# Reshaping a nanobody against a bacterial DNA repair protein

The target was a bacterial methylated-DNA--[protein]-cysteine S-methyltransferase, which removes alkyl groups from damaged DNA. The site combined a leucine-rich helical surface with neighbouring loops.

Target sequence: MVSYQRIYRVVRRIPQGRVATYGQVASLAGLAGHARQVGYALHALPDGTIVPWHRVVNAAGRISARATPGGDLVQRLLLEREGIRLDARGRVSLDQVRWKPRARVGAG

Starting nanobody, 116 residues: EVQLVESGGGQVETGGSLRLSCQASGSNLNLLFMAWFRQRPGKEREFVATIWGDDDSTTYGSSVKGRFTISRDNAKSTVYLQMNSLKPEDTAVYYCYAYSFATESWGQGTQVTVSS

Nothing was measured: every structure and change in binding was computed. Residues are numbered sequentially along each chain, not by an antibody scheme.

Initially, binder F33, F37, F47, W52, Y97 and Y99 covered target L73, V74, L77 and L78. In the binder's second recognition loop, CDR2, D54 and D55 formed salt bridges with target R81, to which S57 added a hydrogen bond. Each trial modified the current lead, beginning with this design.

## Trial 1: F101R + E104Q

The model suggested that F101R + E104Q left affinity about where it was, so neither was kept. In the binder's CDR3, F101 had rested against target I50 and H54, whereas arginine only grazed G48 through I50. Binder Q104 gained contact with target D47, possibly compensating.

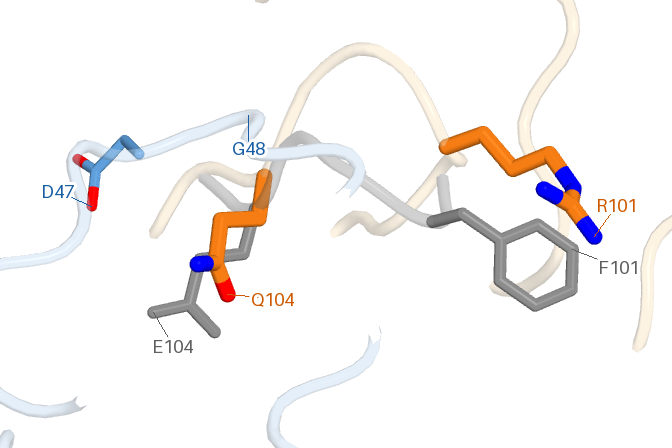
F101R + E104Q near target D47 and G48, with the old binder overlaid on the new pose (old side chains gray, new orange, target blue). The close-ups each come from a single predicted structure, whose polar contacts are dashed; only those that persist from model to model count as bonds in the text.

## Trial 2: F33M + D54V + S57N + F101L

With F33M + D54V + S57N + F101L, predicted binding deteriorated sharply versus the current lead. No reliable pose emerged, although losing two aromatic rings and an acidic partner for target R81 may have contributed.

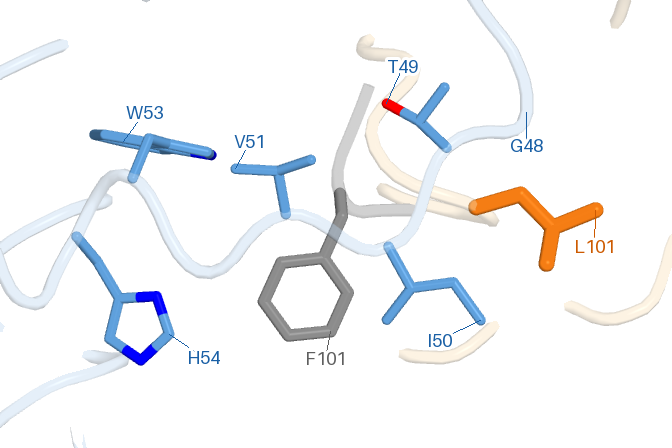
F101L overlaid on the earlier pose, near target I50 and H54.

## Trial 3: F33L + S57T + Y97H + Y99H

When F33L + S57T + Y97H + Y99H was applied, computed binding fell steeply. The binder's tyrosines had covered target V74 and L78. Polar histidines might suit that greasy surface poorly, but their placement was uncertain.

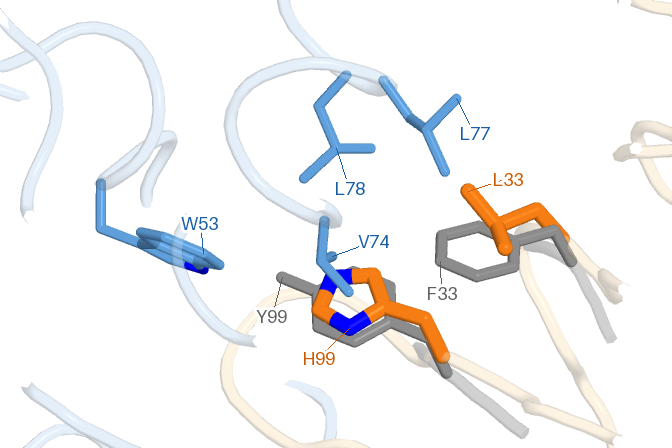
Y99H and F33L near target W53, V74, L77 and L78.

## Trial 4: Y99L + F101G

The Y99L + F101G variant showed essentially unchanged predicted binding and was set aside. Binder residue 99 moved from target L78 to W53. Glycine exchanged the phenylalanine's packing for a backbone hydrogen bond to target W53, while binder T103 gained a bond to target D47.

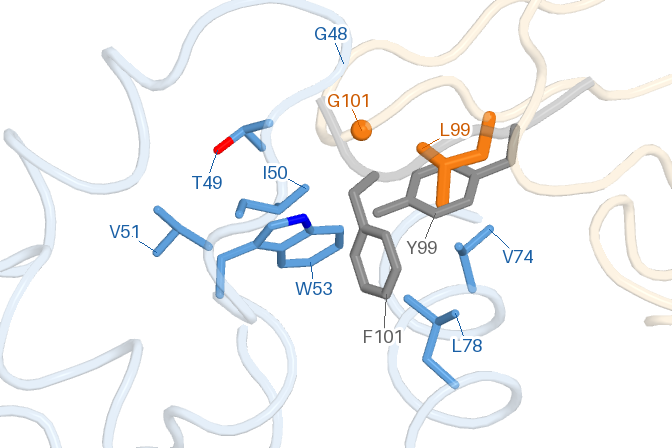
Y99L + F101G near target I50, W53 and L78.

## Trial 5: L32Y + S57Q + T103P

In the L32Y + S57Q + T103P variant, modelled recognition was poorer than in the current lead. Binder S57 had bonded to target R81, while the other two positions made only glancing contacts. Without a dependable pose, the cause remained open.

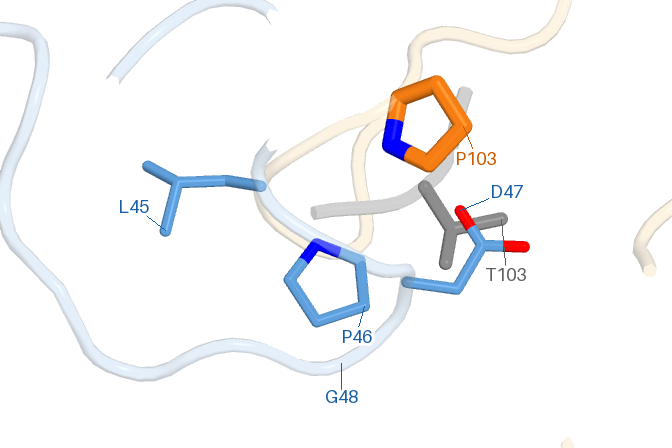
T103P near target L45 through G48.

## Trial 6: F33Y + Y97W + F101Y

Put simply, F33Y + Y97W + F101Y was predicted to loosen binding. The original rings had met target L77, V74 and the I50/H54 pair, respectively. Keeping them aromatic was apparently insufficient, and the uncertain structure did not show why.

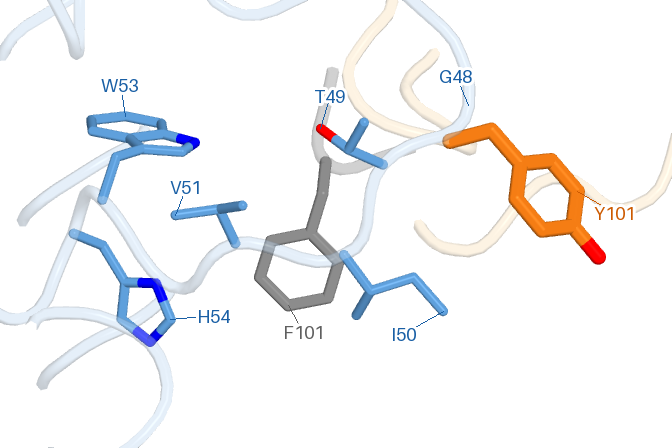
F101Y overlaid on the earlier pose, near target I50 and H54.

## Trial 7: F33G + D55E + Y97S

The model suggested that F33G + D55E + Y97S left affinity far lower. Removing the rings over target L77 and V74 plausibly cost hydrophobic burial, although the variant could not be placed reliably.

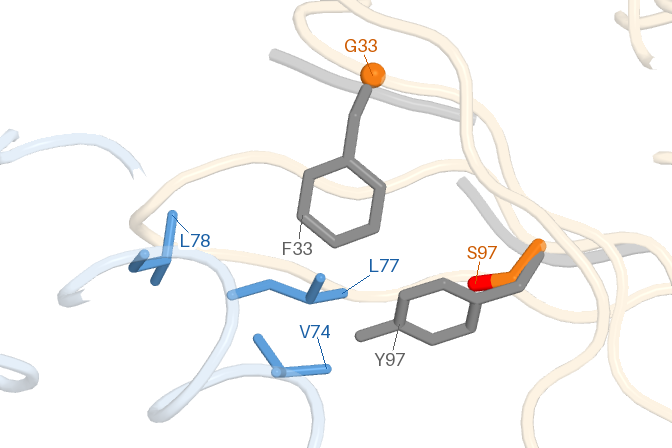
F33G and Y97S overlaid on the earlier pose, near target V74, L77 and L78.

## Trial 8: Y97T + F101G + T103H + E104S

With Y97T + F101G + T103H + E104S, predicted binding improved greatly, and this became the current lead. Binder T103 had only brushed target G48, whereas histidine hydrogen-bonded to the target's H43 backbone and lay against D47. The smaller T97, G101 and S104 made little contact themselves.

Elsewhere, binder F33 and F37 gained target L78 and L77, and binder R45 moved from target P69 to L73. A slimmer CDR3 may have allowed better seating on the helix, but no single replacement could be credited.

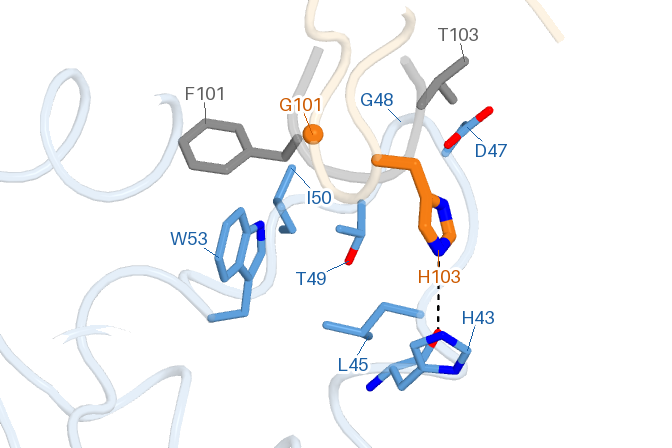
F101G and T103H near target H43, D47 and W53.

## Trial 9: F33Y + D54N + T97I

When F33Y + D54N + T97I was applied, expected binding dropped sharply. Binder residue 33 lost target V74, L77 and L78, and I97 only grazed V74. Neutral N54 reduced a salt bridge with target R81 to a hydrogen bond. Bonds to target W53 and G48 also disappeared, suggesting widespread disruption.

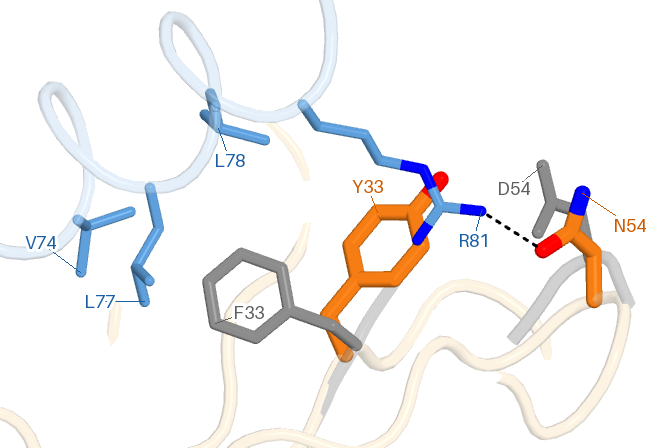
F33Y and D54N near target V74, L77, L78 and R81.

## Trial 10: S57A + H103T

The S57A + H103T variant showed reduced predicted binding. Alanine gave up a light contact with target R81. Threonine bonded to target D47 but lacked histidine's bond to the H43 backbone, perhaps because of its shorter reach.

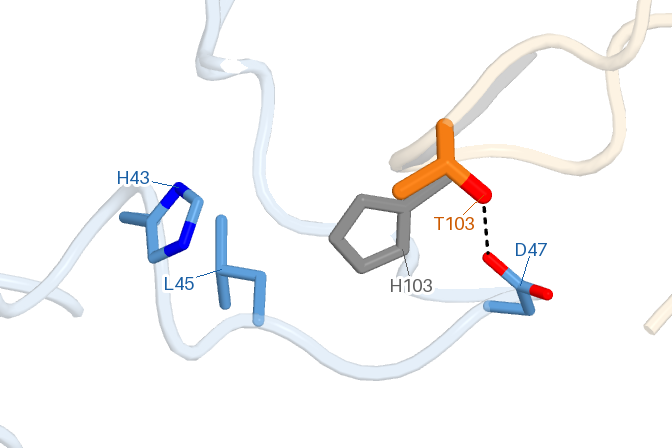
H103T near target H43, L45 and D47.

## Trial 11: G101Y + H103T + S104D

In the G101Y + H103T + S104D variant, modelled recognition was far poorer. Binder Y101 gained a backbone bond with target G48, but binder S100 lost its own, and the bond to target H43 vanished. Aspartate also placed a charge against nonpolar target V74, a likely cost.

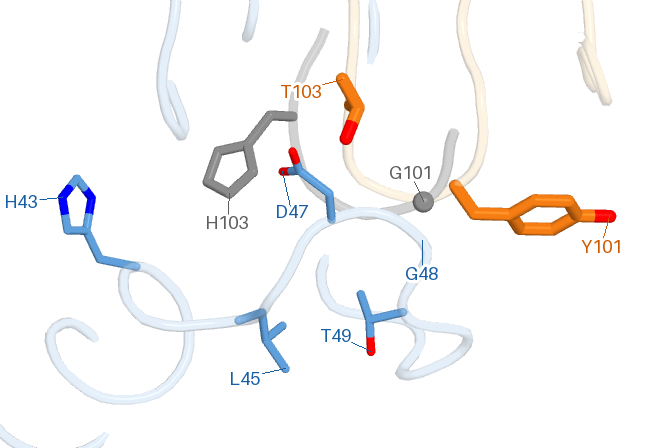
H103T and G101Y near target H43, D47 and G48.

## Trial 12: F33L + Y99L

Put simply, F33L + Y99L was predicted to tighten binding, and the variant became the current lead. Binder L99 kept tyrosine's packing against target W53, V74 and L78. Its hydrogen bond to W53 was lost, but the binder's G101 backbone supplied one, and A102 gained packing there. Binder L33 touched the helix less than phenylalanine had, so the gain may have reflected better CDR3 fit.

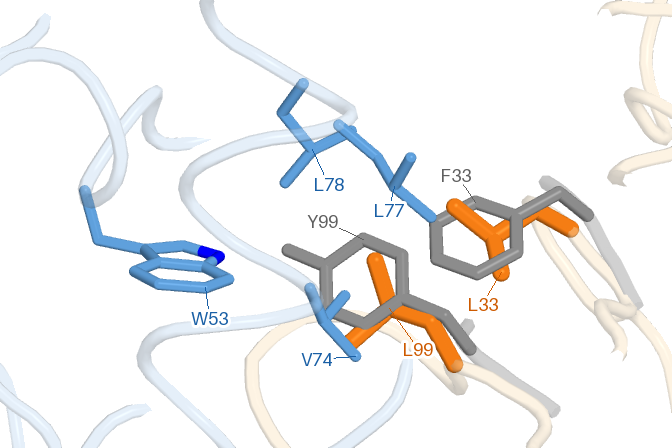
F33L + Y99L near target W53, V74, L77 and L78.

## Trial 13: L32Y + D54S + S100A + A102F

The model suggested that L32Y + D54S + S100A + A102F left affinity much lower. Binder Y32 and A100 engaged target D47, and F102 reached target L42, H43 and R66. However, S54 lost the salt bridge to target R81 and the pose shifted, apparently outweighing those additions.

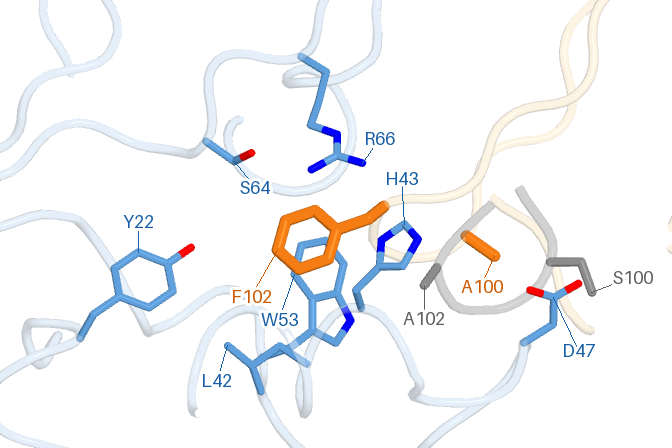
A102F and S100A near target L42, D47 and W53, with the old binder overlaid on the new pose.

## Trial 14: T50I + L99I + A102F + H103Q

With T50I + L99I + A102F + H103Q, predicted binding deteriorated greatly. Binder I50 gained packing against target L77, but I99 lost target W53 and L78, and Q103 lacked histidine's backbone bond, by then to target L45. The pose shifted again, suggesting that the bulky F102 displaced the binder.

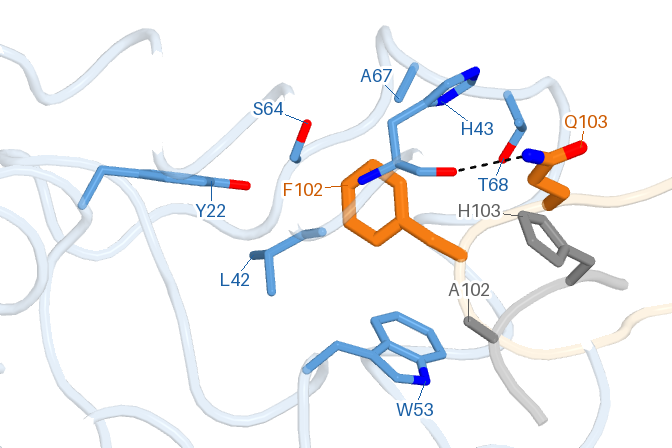
A102F and H103Q near target L42, H43 and W53.

## Trial 15: L32V + D55Y + A102P + S104F

When L32V + D55Y + A102P + S104F was applied, computed binding fell steeply. The replacements removed a charge facing target R81 and altered small residues beside target W53 and V74. No trustworthy pose showed which mattered.

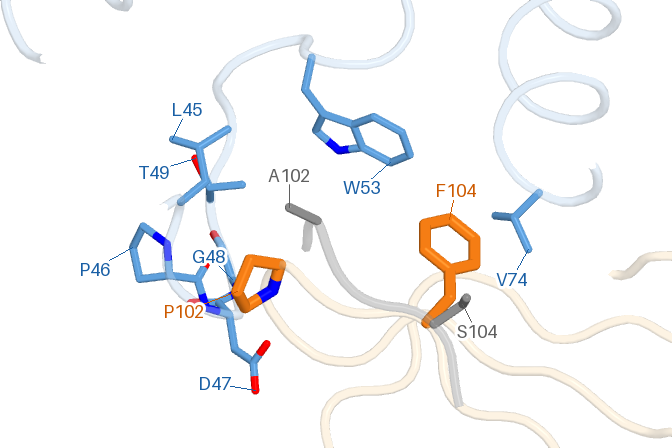
S104F and A102P overlaid on the earlier pose, near target L45, W53 and V74.

## Trial 16: D54N + T97I + S104H

The D54N + T97I + S104H variant showed reduced predicted binding. Binder I97 pressed against target V74, and H104 added a bond to the target's P69 backbone. These gains may not have repaid the loss of the salt bridge to target R81 and of binder R45's contact with target L73.

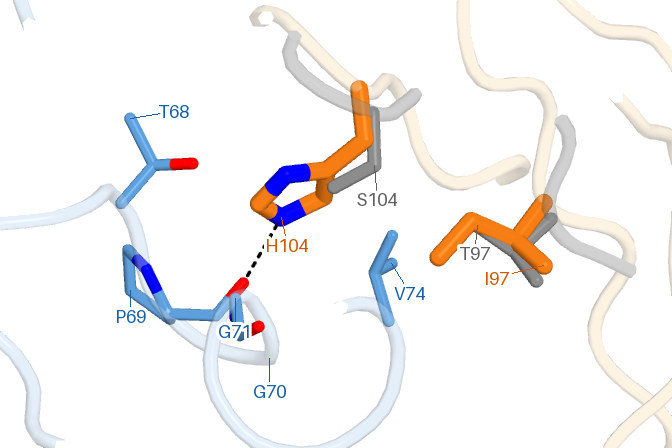
S104H and T97I near target T68, P69 and V74.

## Trial 17: S57N + T97Y

In the S57N + T97Y variant, modelled recognition was far poorer. Serine had bonded to target R81, and threonine had skimmed V74. Tyrosine, present at the start, may no longer have fitted the remodelled CDR3, but the pose was too uncertain to tell.

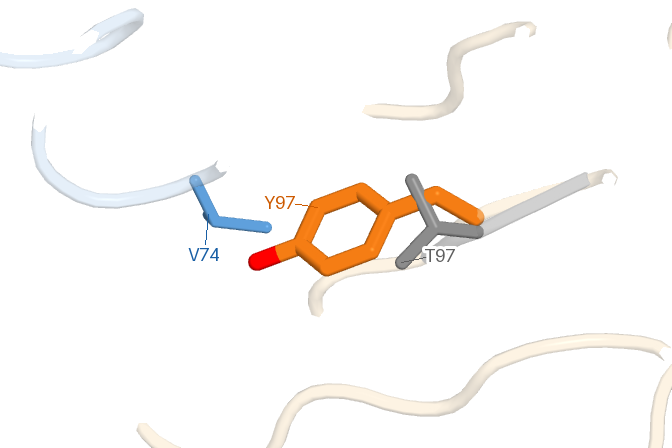
T97Y overlaid on the earlier pose, near target V74.

## Trial 18: L32I + S100T + A102R

Put simply, L32I + S100T + A102R was predicted to tighten binding, and this became the current lead. Where serine had made only light contact, binder T100 hydrogen-bonded to target D47 and the G48 backbone. Binder R102 kept alanine's packing against target L45 and W53 and bonded to the L42 backbone, while binder I32 merely brushed target L78. The new bonds plausibly outweighed the one lost between binder H103 and target L45.

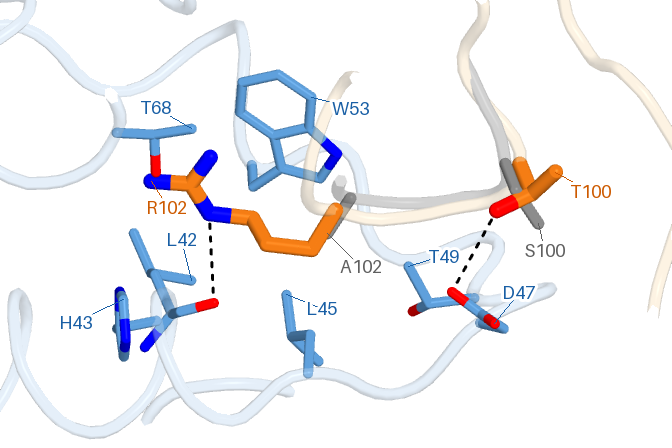
A102R and S100T near target L42, L45, D47 and W53.

## Trial 19: W52L + R102D

The model suggested that W52L + R102D left affinity far lower. Tryptophan had spanned target L77, L78 and R81, and aspartate could not donate arginine's hydrogen bond to target L42. Either loss might have been responsible, and no reliable pose distinguished them.

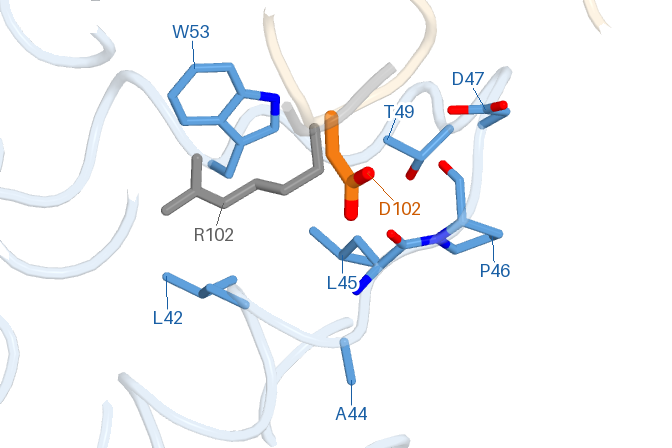
R102D overlaid on the earlier pose, near target L42, D47 and W53.

## What the predictions favored

The best design came from trial 18 and was predicted to bind far better than the start, with a confidently modelled interface. It carried L32I + F33L + Y97T + Y99L + S100T + F101G + A102R + T103H + E104S.

Final sequence: EVQLVESGGGQVETGGSLRLSCQASGSNLNLILMAWFRQRPGKEREFVATIWGDDDSTTYGSSVKGRFTISRDNAKSTVYLQMNSLKPEDTAVYYCTALTGRHSSWGQGTQVTVSS

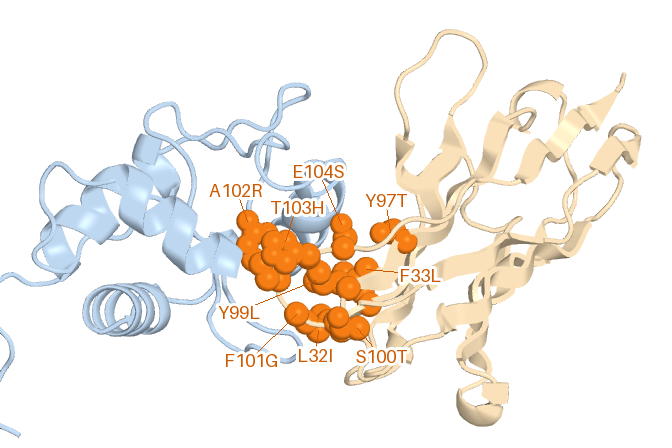
The final complex, with the target pale blue, the binder pale orange and changed side chains as orange spheres.

The predictions favored hydrophobic cover for target L73, V74, L77 and L78, supplied chiefly by binder F37, F47, W52, L99 and W106. Target R81 was best served by acidic binder D54 and D55 together with the small hydroxyl side chain of S57.

Around target L42 through G48 and W53, they favored hydrogen bonds, many involving backbone, from binder T100, G101, R102 and H103, with small residues at binder positions 97 and 104.

Designs fared worse when they removed either acid at binder positions 54 and 55, replaced H103, enlarged T97 or S104, or put phenylalanine, proline or aspartate at 102. Because replacements always came in groups, these warnings applied to combinations, and each residue's share remained an inference.